The target was 4-carboxymuconolactone decarboxylase.

Target sequence: MDRDTYDKGLAIRTAVLGEDYVRKAAGNVDAFSKPLQDLVTEYCWGAVWGREGLELKTRSMLNLAMIAVLNRPNELSTHIRGALTNGVTREEICEIFLQVGVYAGIPAAVDSFRLARAVFADLDKERA

Starting nanobody (VHH), numbered sequentially along the chain: EVQLLESGGGEVQPGGSLRLSCAASGFTVSDNAVSWYRQAPGKQREWVSTITRKGTTLYAESVKGRFTISRDNAKNTLYLQMSSLRAEDTAVYYCAKPDVEESEDGYYVKDIYWGQGTLVTVKP

Folding the sequences together gives this model.
């Protein structure tokens, strides 16, 4: 564990996924889940997202496509919210999931569109 | 006890500049990752910039090239130099520090410390 990489990862994770998400994740950590949460914060967010080679928005767009193909709906919903916070537009999300449909299969695209529409509806209600 | 006190906000014309300050007490700024956030009316608070313990700076894409985060270790103060300001930069700006504790099992995030905020208004 490297504290500087962890601190960098925590800052970036908060920036992309939002402070409310990070606070909830921290509050739900127990002895069983702790090693994974530390790995996610340091390795994923600190060591990779923190590199300057791609903008955070671009990393969100890549993540949406990969998670859609992996068929991980909870993670996809979380990262759709994060991508919107990170400056990805609803129109760009449409294009990403169309790309998934062509290269990884229409069923993955259909599921991803359904999840995105649910996230957009939830966000629209939160703003109402 | 950790306290963060922002200052330096005000009204500015488009294209103008401001420097925000965050006076810290209860911790050493140079021993921590510390950040700026902002919240525009009716929007969620969004990350602006972070400086890590080792001095690595990170910026949101919307401010990259226009804002510079820095610190003065002798004054225990965090700064945000803002230039080329735009109407969309209008927001309350907050400094923040995560409460991260190290134990034998790794790192624990207990909370995030926030300042009271300072208002920046960029006139249309």
């Amino acid at each position: 564990m490297d504290r500087d990489t962890y601190d960098k990862g925590l800052a970036i994770r908060t920036a992309v996924l939002g402070e409310d998400y990070v606070r909830k994740a921290a509050g739900n950590v127990d002895a069983f889940s702790k090693p994974l949460q530390d790995l996610v914060t340091e390795y994923c967010w600190g060591a990779v997202w923190g590199r300057e080679g791609l903008e955070l928005k671009t990393r969100s767009m890549l993540n949406l496509a990969m998670i859609a193909v992996l068929n991980r709906p909870n993670e996809l919903s979380t990262h759709i919210r994060g991508a919107l916070t990170n400056g990805v537009t609803r129109e760009e999300i449409c294009e990403i999931f169309l790309q998934v449909g062509v290269y990884a299969g229409i069923p993955a695209a259909v599921d991803s569109f359904r999840l995105a529409r649910a996230v957009f509806a939830d966000l629209d209600k939160e703003r109402a | 006890e950790v306290q963060l006190l922002e200052s330096g906000g005000g009204e500015v014309q488009p294209g103008g500049s401001l420097r925000l300050s965050c006076a810290a007490s209860g911790f050493t700024v140079s021993d921590n990752a510390v950040s700026w956030y902002r919240q525009a009316p009716g929007k969620q608070r969004e990350w602006v910039s972070t400086i890590t313990r080792k001095g690595t700076t990170l910026y949101a894409e919307s401010v990259k090239g226009r804002f510079t985060i820095s610190r003065d270790n002798a004054k225990n103060t965090l700064y945000l130099q803002m230039s080329s300001l735009r109407a969309e930069d209008t927001a309350v700006y907050y400094c923040a520090k995560p409460d991260v504790e190290e134990s034998e099992d790794g790192y624990y995030v207990k909370d995030i410390y926030w300042g009271q905020g300072t208002l920046v208004t960029v006139k249309p």

All structures and binding outcomes here came from computation, and none from measurement.

## Step 1: D111R

Binder D111, in CDR3, only grazed target R23. Relative to the parent, here the starting design, D111R weakened the predicted association with the target and was dropped. The variant could not be placed reliably, so its contacts were unknown. A positive charge beside R23 may have turned a weak attraction into repulsion.

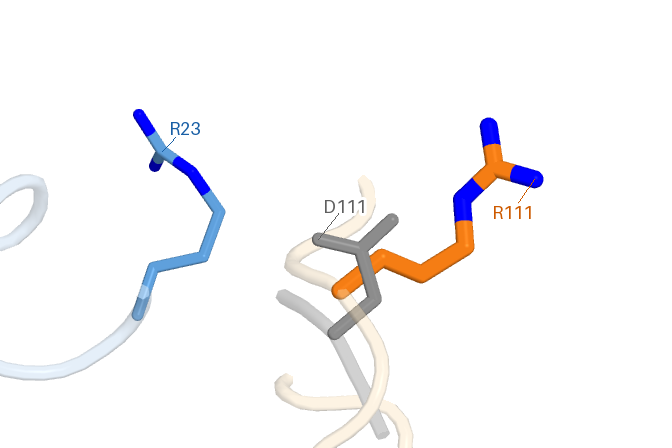
D111R beside target R23, with the old side chain in gray, the new one in orange and the target residue in blue. Throughout, dashed lines are the polar contacts of just the one model drawn; the text counts only contacts that most of the models share.

## Step 2: E101H

E101, also in the binder's CDR3, had no lasting contact with the target. The modelled grip of the E101H variant neither tightened nor loosened. Histidine found no steady partner either, which suggested that this side chain lay outside the interface. The parent was kept.

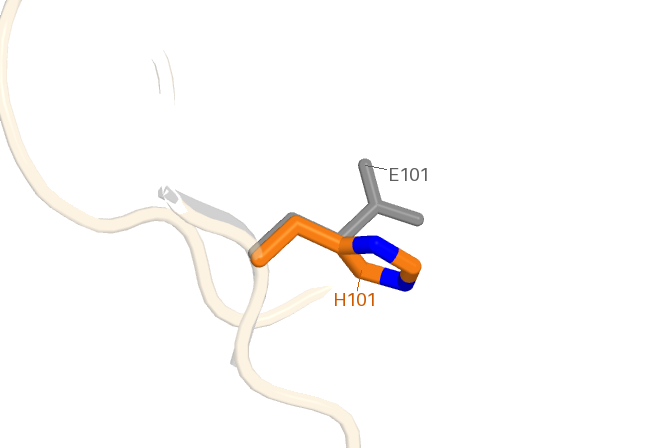
E101H, with no target residue near enough to be drawn.

## Step 3: T56Q

Binder T56, in CDR2, brushed target K8. With T56Q introduced, the computed verdict for binding was essentially no change. The longer glutamine lay against K8 and hydrogen-bonded to it, but that bond may only have repaid the cost of displacing water and ordering a flexible side chain. Threonine stayed.

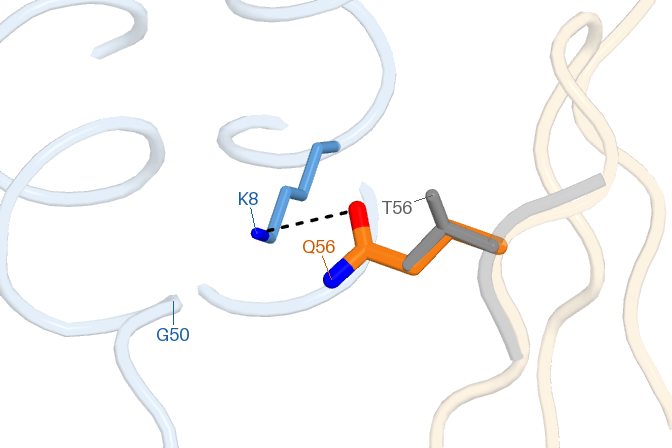
T56Q with target K8 and G50.

## Step 4: K54R

K54 in the binder's CDR2 rested against target D4. After K54R, the complex was predicted to form about as readily as before. Arginine kept that contact and showed a backbone hydrogen bond to D4 and a salt bridge to target D2. Either positive side chain probably suited this acidic patch, and the mutation was not adopted.

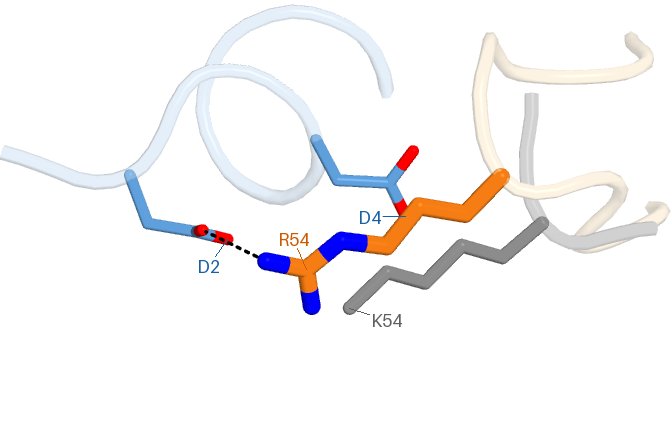
K54R with target D2 and D4.

## Step 5: T52D

Binder T52, in CDR2, packed against K8 on a target helix. Compared with the parent, T52D weakened the computed association and was discarded. No dependable pose emerged. Although aspartate might have paired with the lysine, losing threonine's compact, branched shape and stripping water from a new charge may have cost more.

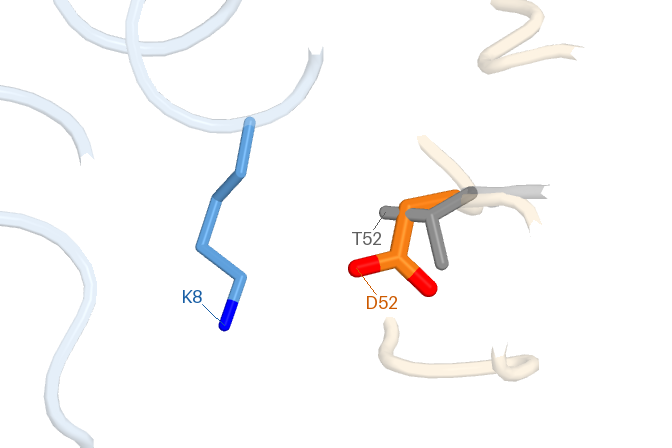
T52D beside target K8.

## Step 6: T50M

T50, another CDR2 residue of the binder, sat against target A11. The predicted grip of the T50M variant was neither tighter nor looser. Methionine touched the same alanine and gained no other partner, so its extra nonpolar length was apparently tolerated without being useful. The parent was unchanged.

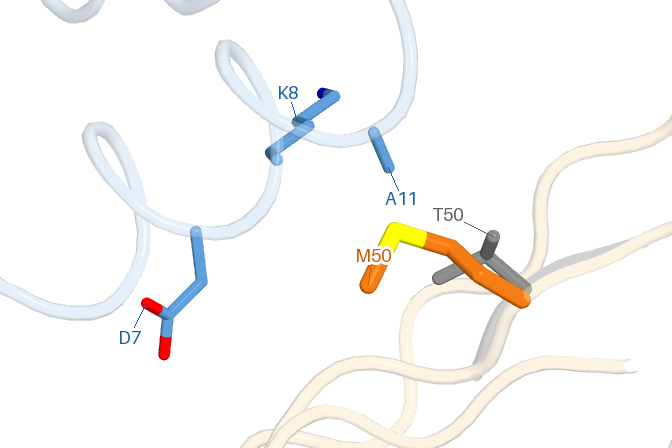
T50M with target D7, K8 and A11.

## Step 7: A33R

Binder A33, in CDR1, lay against target D7. For A33R, the predicted verdict was a large impairment of binding, and alanine was retained. The variant had no trustworthy pose. Arginine's charge complemented D7 in principle, but a site that held a methyl group close to the helix probably lacked room for so long a side chain.

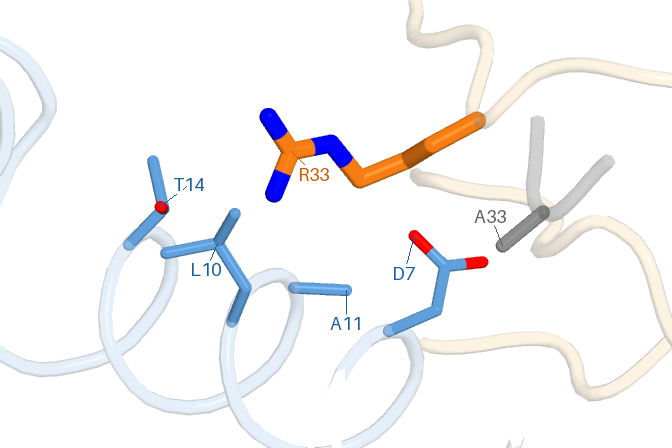
A33R with target D7, L10, A11 and T14.

## Step 8: P98F

P98 in the binder's CDR3 touched target L10. With P98F, the complex was expected to form more readily, and this variant became the parent. Phenylalanine kept the L10 contact and also reached target T14, one helical turn away. The broad ring likely covered more of the helix's nonpolar surface than proline could.

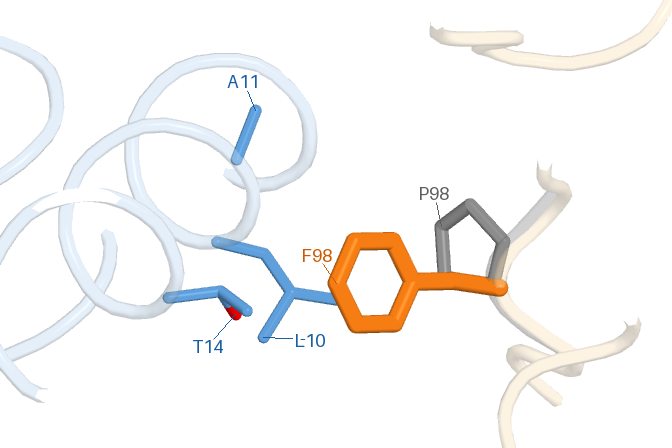
P98F with target L10, A11 and T14.

## Step 9: I112V

In the new parent, CDR3 residue I112 leaned on target R23. Relative to that parent, I112V weakened the modelled association and was not kept. Valine, one carbon smaller, scarcely reached R23, suggesting that this position needed enough bulk to span the gap to the target.

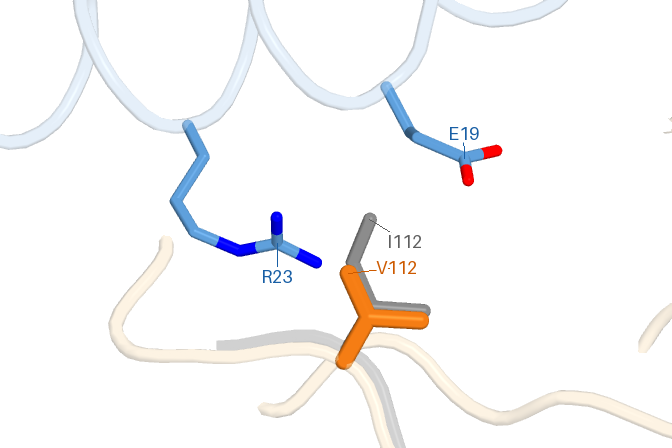
I112V with target E19 and R23.

## Step 10: T52N

Binder T52 now hydrogen-bonded to target D4 and packed against both D4 and K8. The predicted grip of the T52N variant loosened greatly, so threonine stayed. No reliable placement was found. Asparagine can also donate hydrogen bonds, but it may have lacked the geometry to replace threonine's hydroxyl and methyl groups.

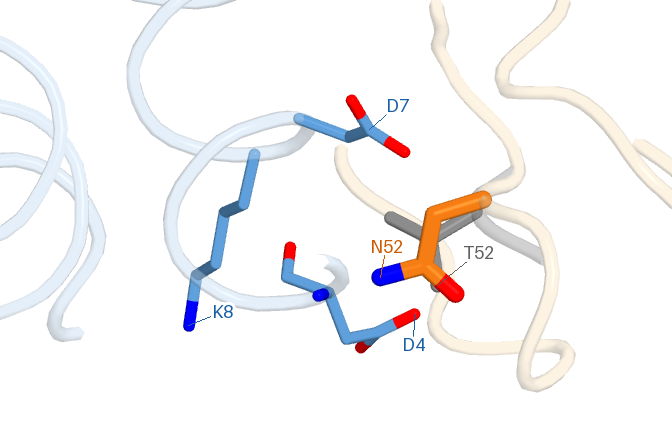
T52N laid onto the parent's pose, with target D4, D7 and K8.

## Step 11: T52K

T52K put lysine in place of the binder threonine that contacted target D4 and K8. The computed verdict was a severe impairment of binding, and the mutation was dropped. The pose was too uncertain to show contacts. Lysine was plausibly too long for the site, and its charge may have met K8 as well as the nearby acids.

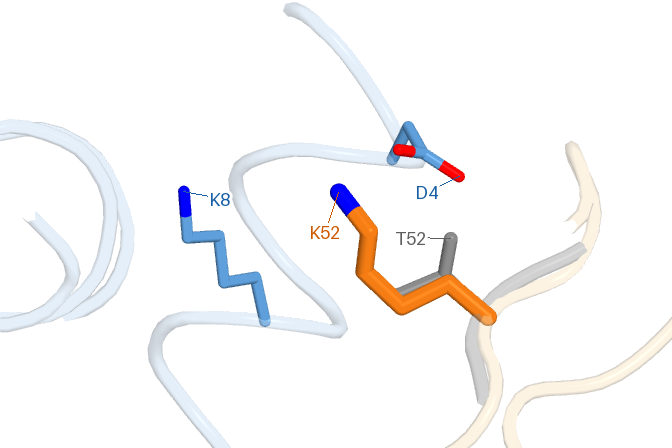
T52K laid onto the parent's pose, with target D4 and K8.

## Step 12: K54R with F98 present

In this parent, binder K54 already had a salt bridge to target D2, along with packing and a backbone hydrogen bond to target D4. After K54R, the modelled complex formed about as readily. Arginine reproduced all these contacts, so the two basic residues appeared interchangeable. Lysine remained.

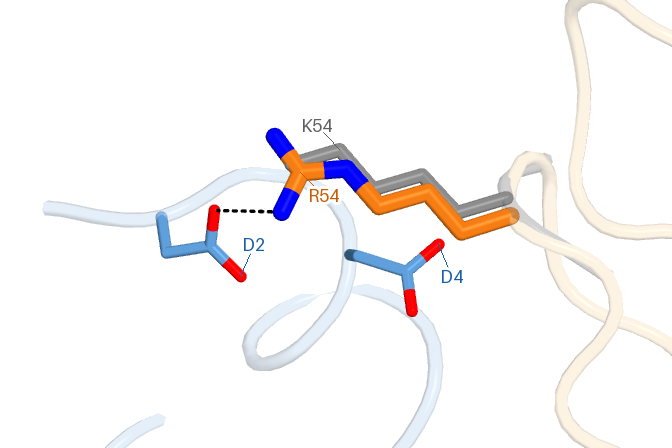
K54R in the F98 background, with target D2 and D4.

## Step 13: T52Y

T52Y placed an aromatic ring where binder T52 met target D4 and K8. It weakened the predicted association relative to the parent and was set aside. Tyrosine lay against target D7 and K8, without the hydrogen bond to D4. Binder R53 and K54 gained salt bridges to D4, but K54 lost its backbone bond there and binder L58 came off K8. The ring seemed to displace CDR2, consistent with a site fitted to threonine's size and shape.

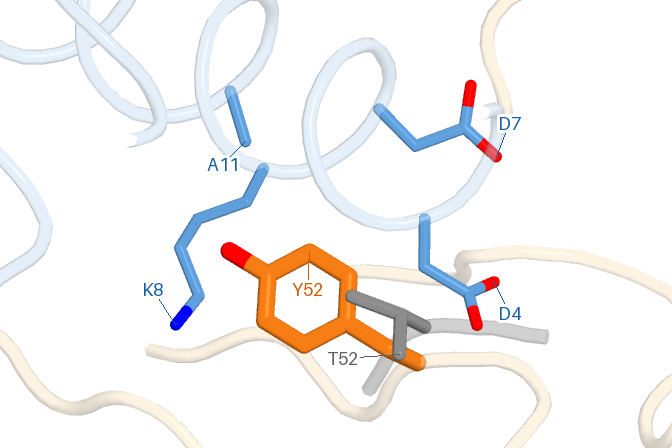
T52Y with target D4, D7, K8 and A11.

## Step 14: L58Y

Binder L58, in CDR2, rested on target K8 and I12. The computed grip of the L58Y variant neither tightened nor loosened, and leucine stayed. Tyrosine kept only K8. Elsewhere, binder Y37 gained contacts with target A11 and A15, and binder Q44 with target T85, while binder R45, W47 and T50 lost theirs with target E19, A15 and A11, respectively. The gains and losses may have cancelled.

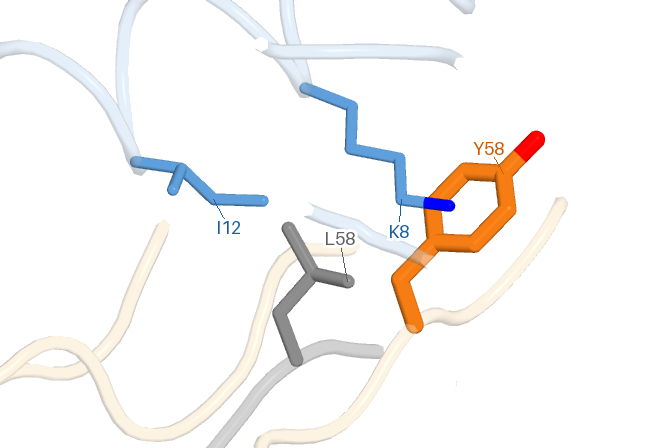
L58Y with target K8 and I12.

## Step 15: L58R

L58R replaced the binder leucine on target K8 and I12 with a charged residue. The predicted verdict for binding was impairment, so the parent was kept. Arginine lost I12 and brought its positive charge close to that of K8. These costs probably outweighed new hydrogen bonds from binder W114 to target E19 and from the backbone of binder I112 to target R23.

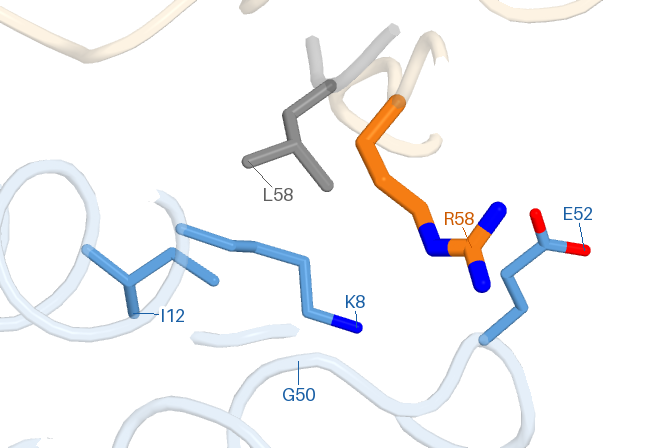
L58R with target K8, I12, G50 and E52.

## Step 16: L58F

L58F exchanged the same leucine, still on target K8 and I12, for a nonpolar ring. The complex was predicted to form about as readily, and the mutation was not carried forward. Phenylalanine touched only K8, and the surrounding contacts shifted much as with tyrosine, though binder W47 now met target I12. An uncharged ring seemed acceptable here, with or without a hydroxyl.

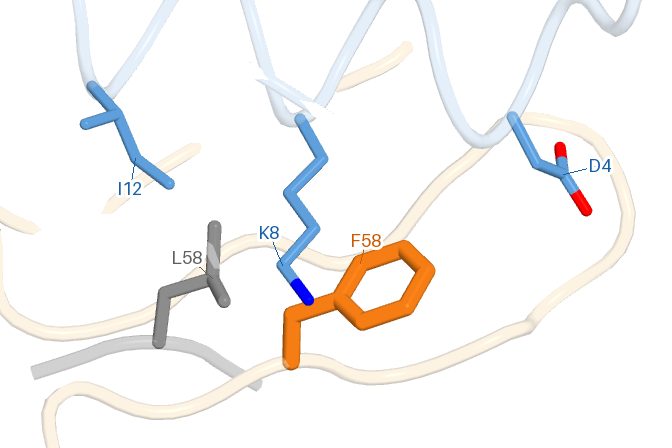
L58F with target D4, K8 and I12.

## Step 17: V100T

V100 in the binder's CDR3 packed against target R3. Relative to the parent, V100T strengthened the predicted association and was carried forward with P98F. Threonine itself held no steady target contact. Binder T52 gained packing on target D7, and binder R53 gained a salt bridge and a backbone hydrogen bond to it. Hydrogen bonds from binder K54 to target D4 and binder Y107 to target R3 were lost. The benefit may have been indirect, as the local contacts did not explain it.

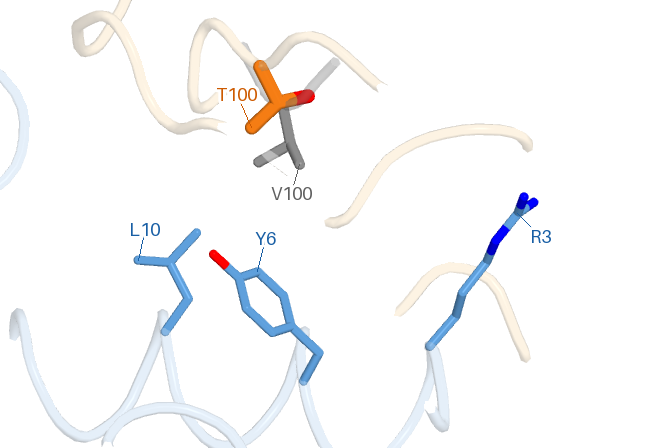
V100T with target R3, Y6 and L10.

## Step 18: I112F

In the updated parent, binder I112 lay against target E19. The modelled grip of the I112F variant tightened, and the mutation was kept. Phenylalanine stayed on E19, while binder F98 reached target V22 and binder Y107 hydrogen-bonded to target R3. Taken with the valine result, this suggested that a larger nonpolar side chain seated CDR3 better.

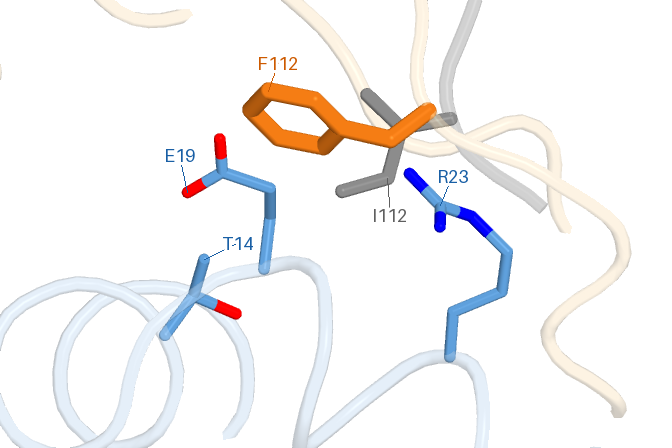
I112F with target T14, E19 and R23.

## The resulting design

The best design overall was P98F+V100T+I112F. Its predicted binding was far better than that of the starting nanobody, although confidence in the modelled interface was only moderate.

Final sequence: EVQLLESGGGEVQPGGSLRLSCAASGFTVSDNAVSWYRQAPGKQREWVSTITRKGTTLYAESVKGRFTISRDNAKNTLYLQMSSLRAEDTAVYYCAKFDTEESEDGYYVKDFYWGQGTLVTVKP

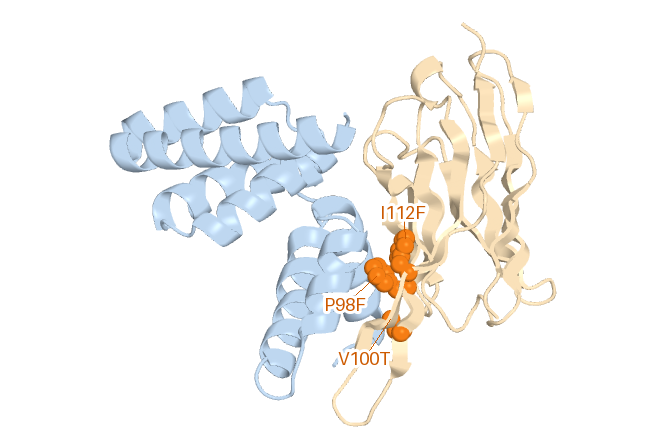
The whole final complex, with the target in pale blue, the binder in pale orange and the side chains of P98F+V100T+I112F as orange spheres.

## What the predictions favored

The modelled interface centered on the target's helical surface from R3 to A26. In CDR3, the predictions favored large nonpolar side chains: F98 over target L10, T14 and V22, and F112 against target E19. Threonine was preferred to valine at binder position 100, for unclear reasons. Around these, binder R45, R53, E102 and D111 formed salt bridges with target E19, D7, R3 and R23, respectively, though of these only D111 was mutated.

Close to target D4, D7 and K8, the predictions favored keeping binder A33 and T52 small. Every replacement tried for T52 fared worse, whether acidic, neutral, basic or aromatic. Other binder positions were more permissive: 54 accepted lysine or arginine, 58 accepted leucine or an uncharged aromatic ring, and the single alternatives at 50, 56 and 101 made little difference.

The changes to avoid, by these predictions, were arginine at binder position 33, replacing T52, shrinking residue 112, and placing positive charge at 58 or 111, opposite target K8 and R23.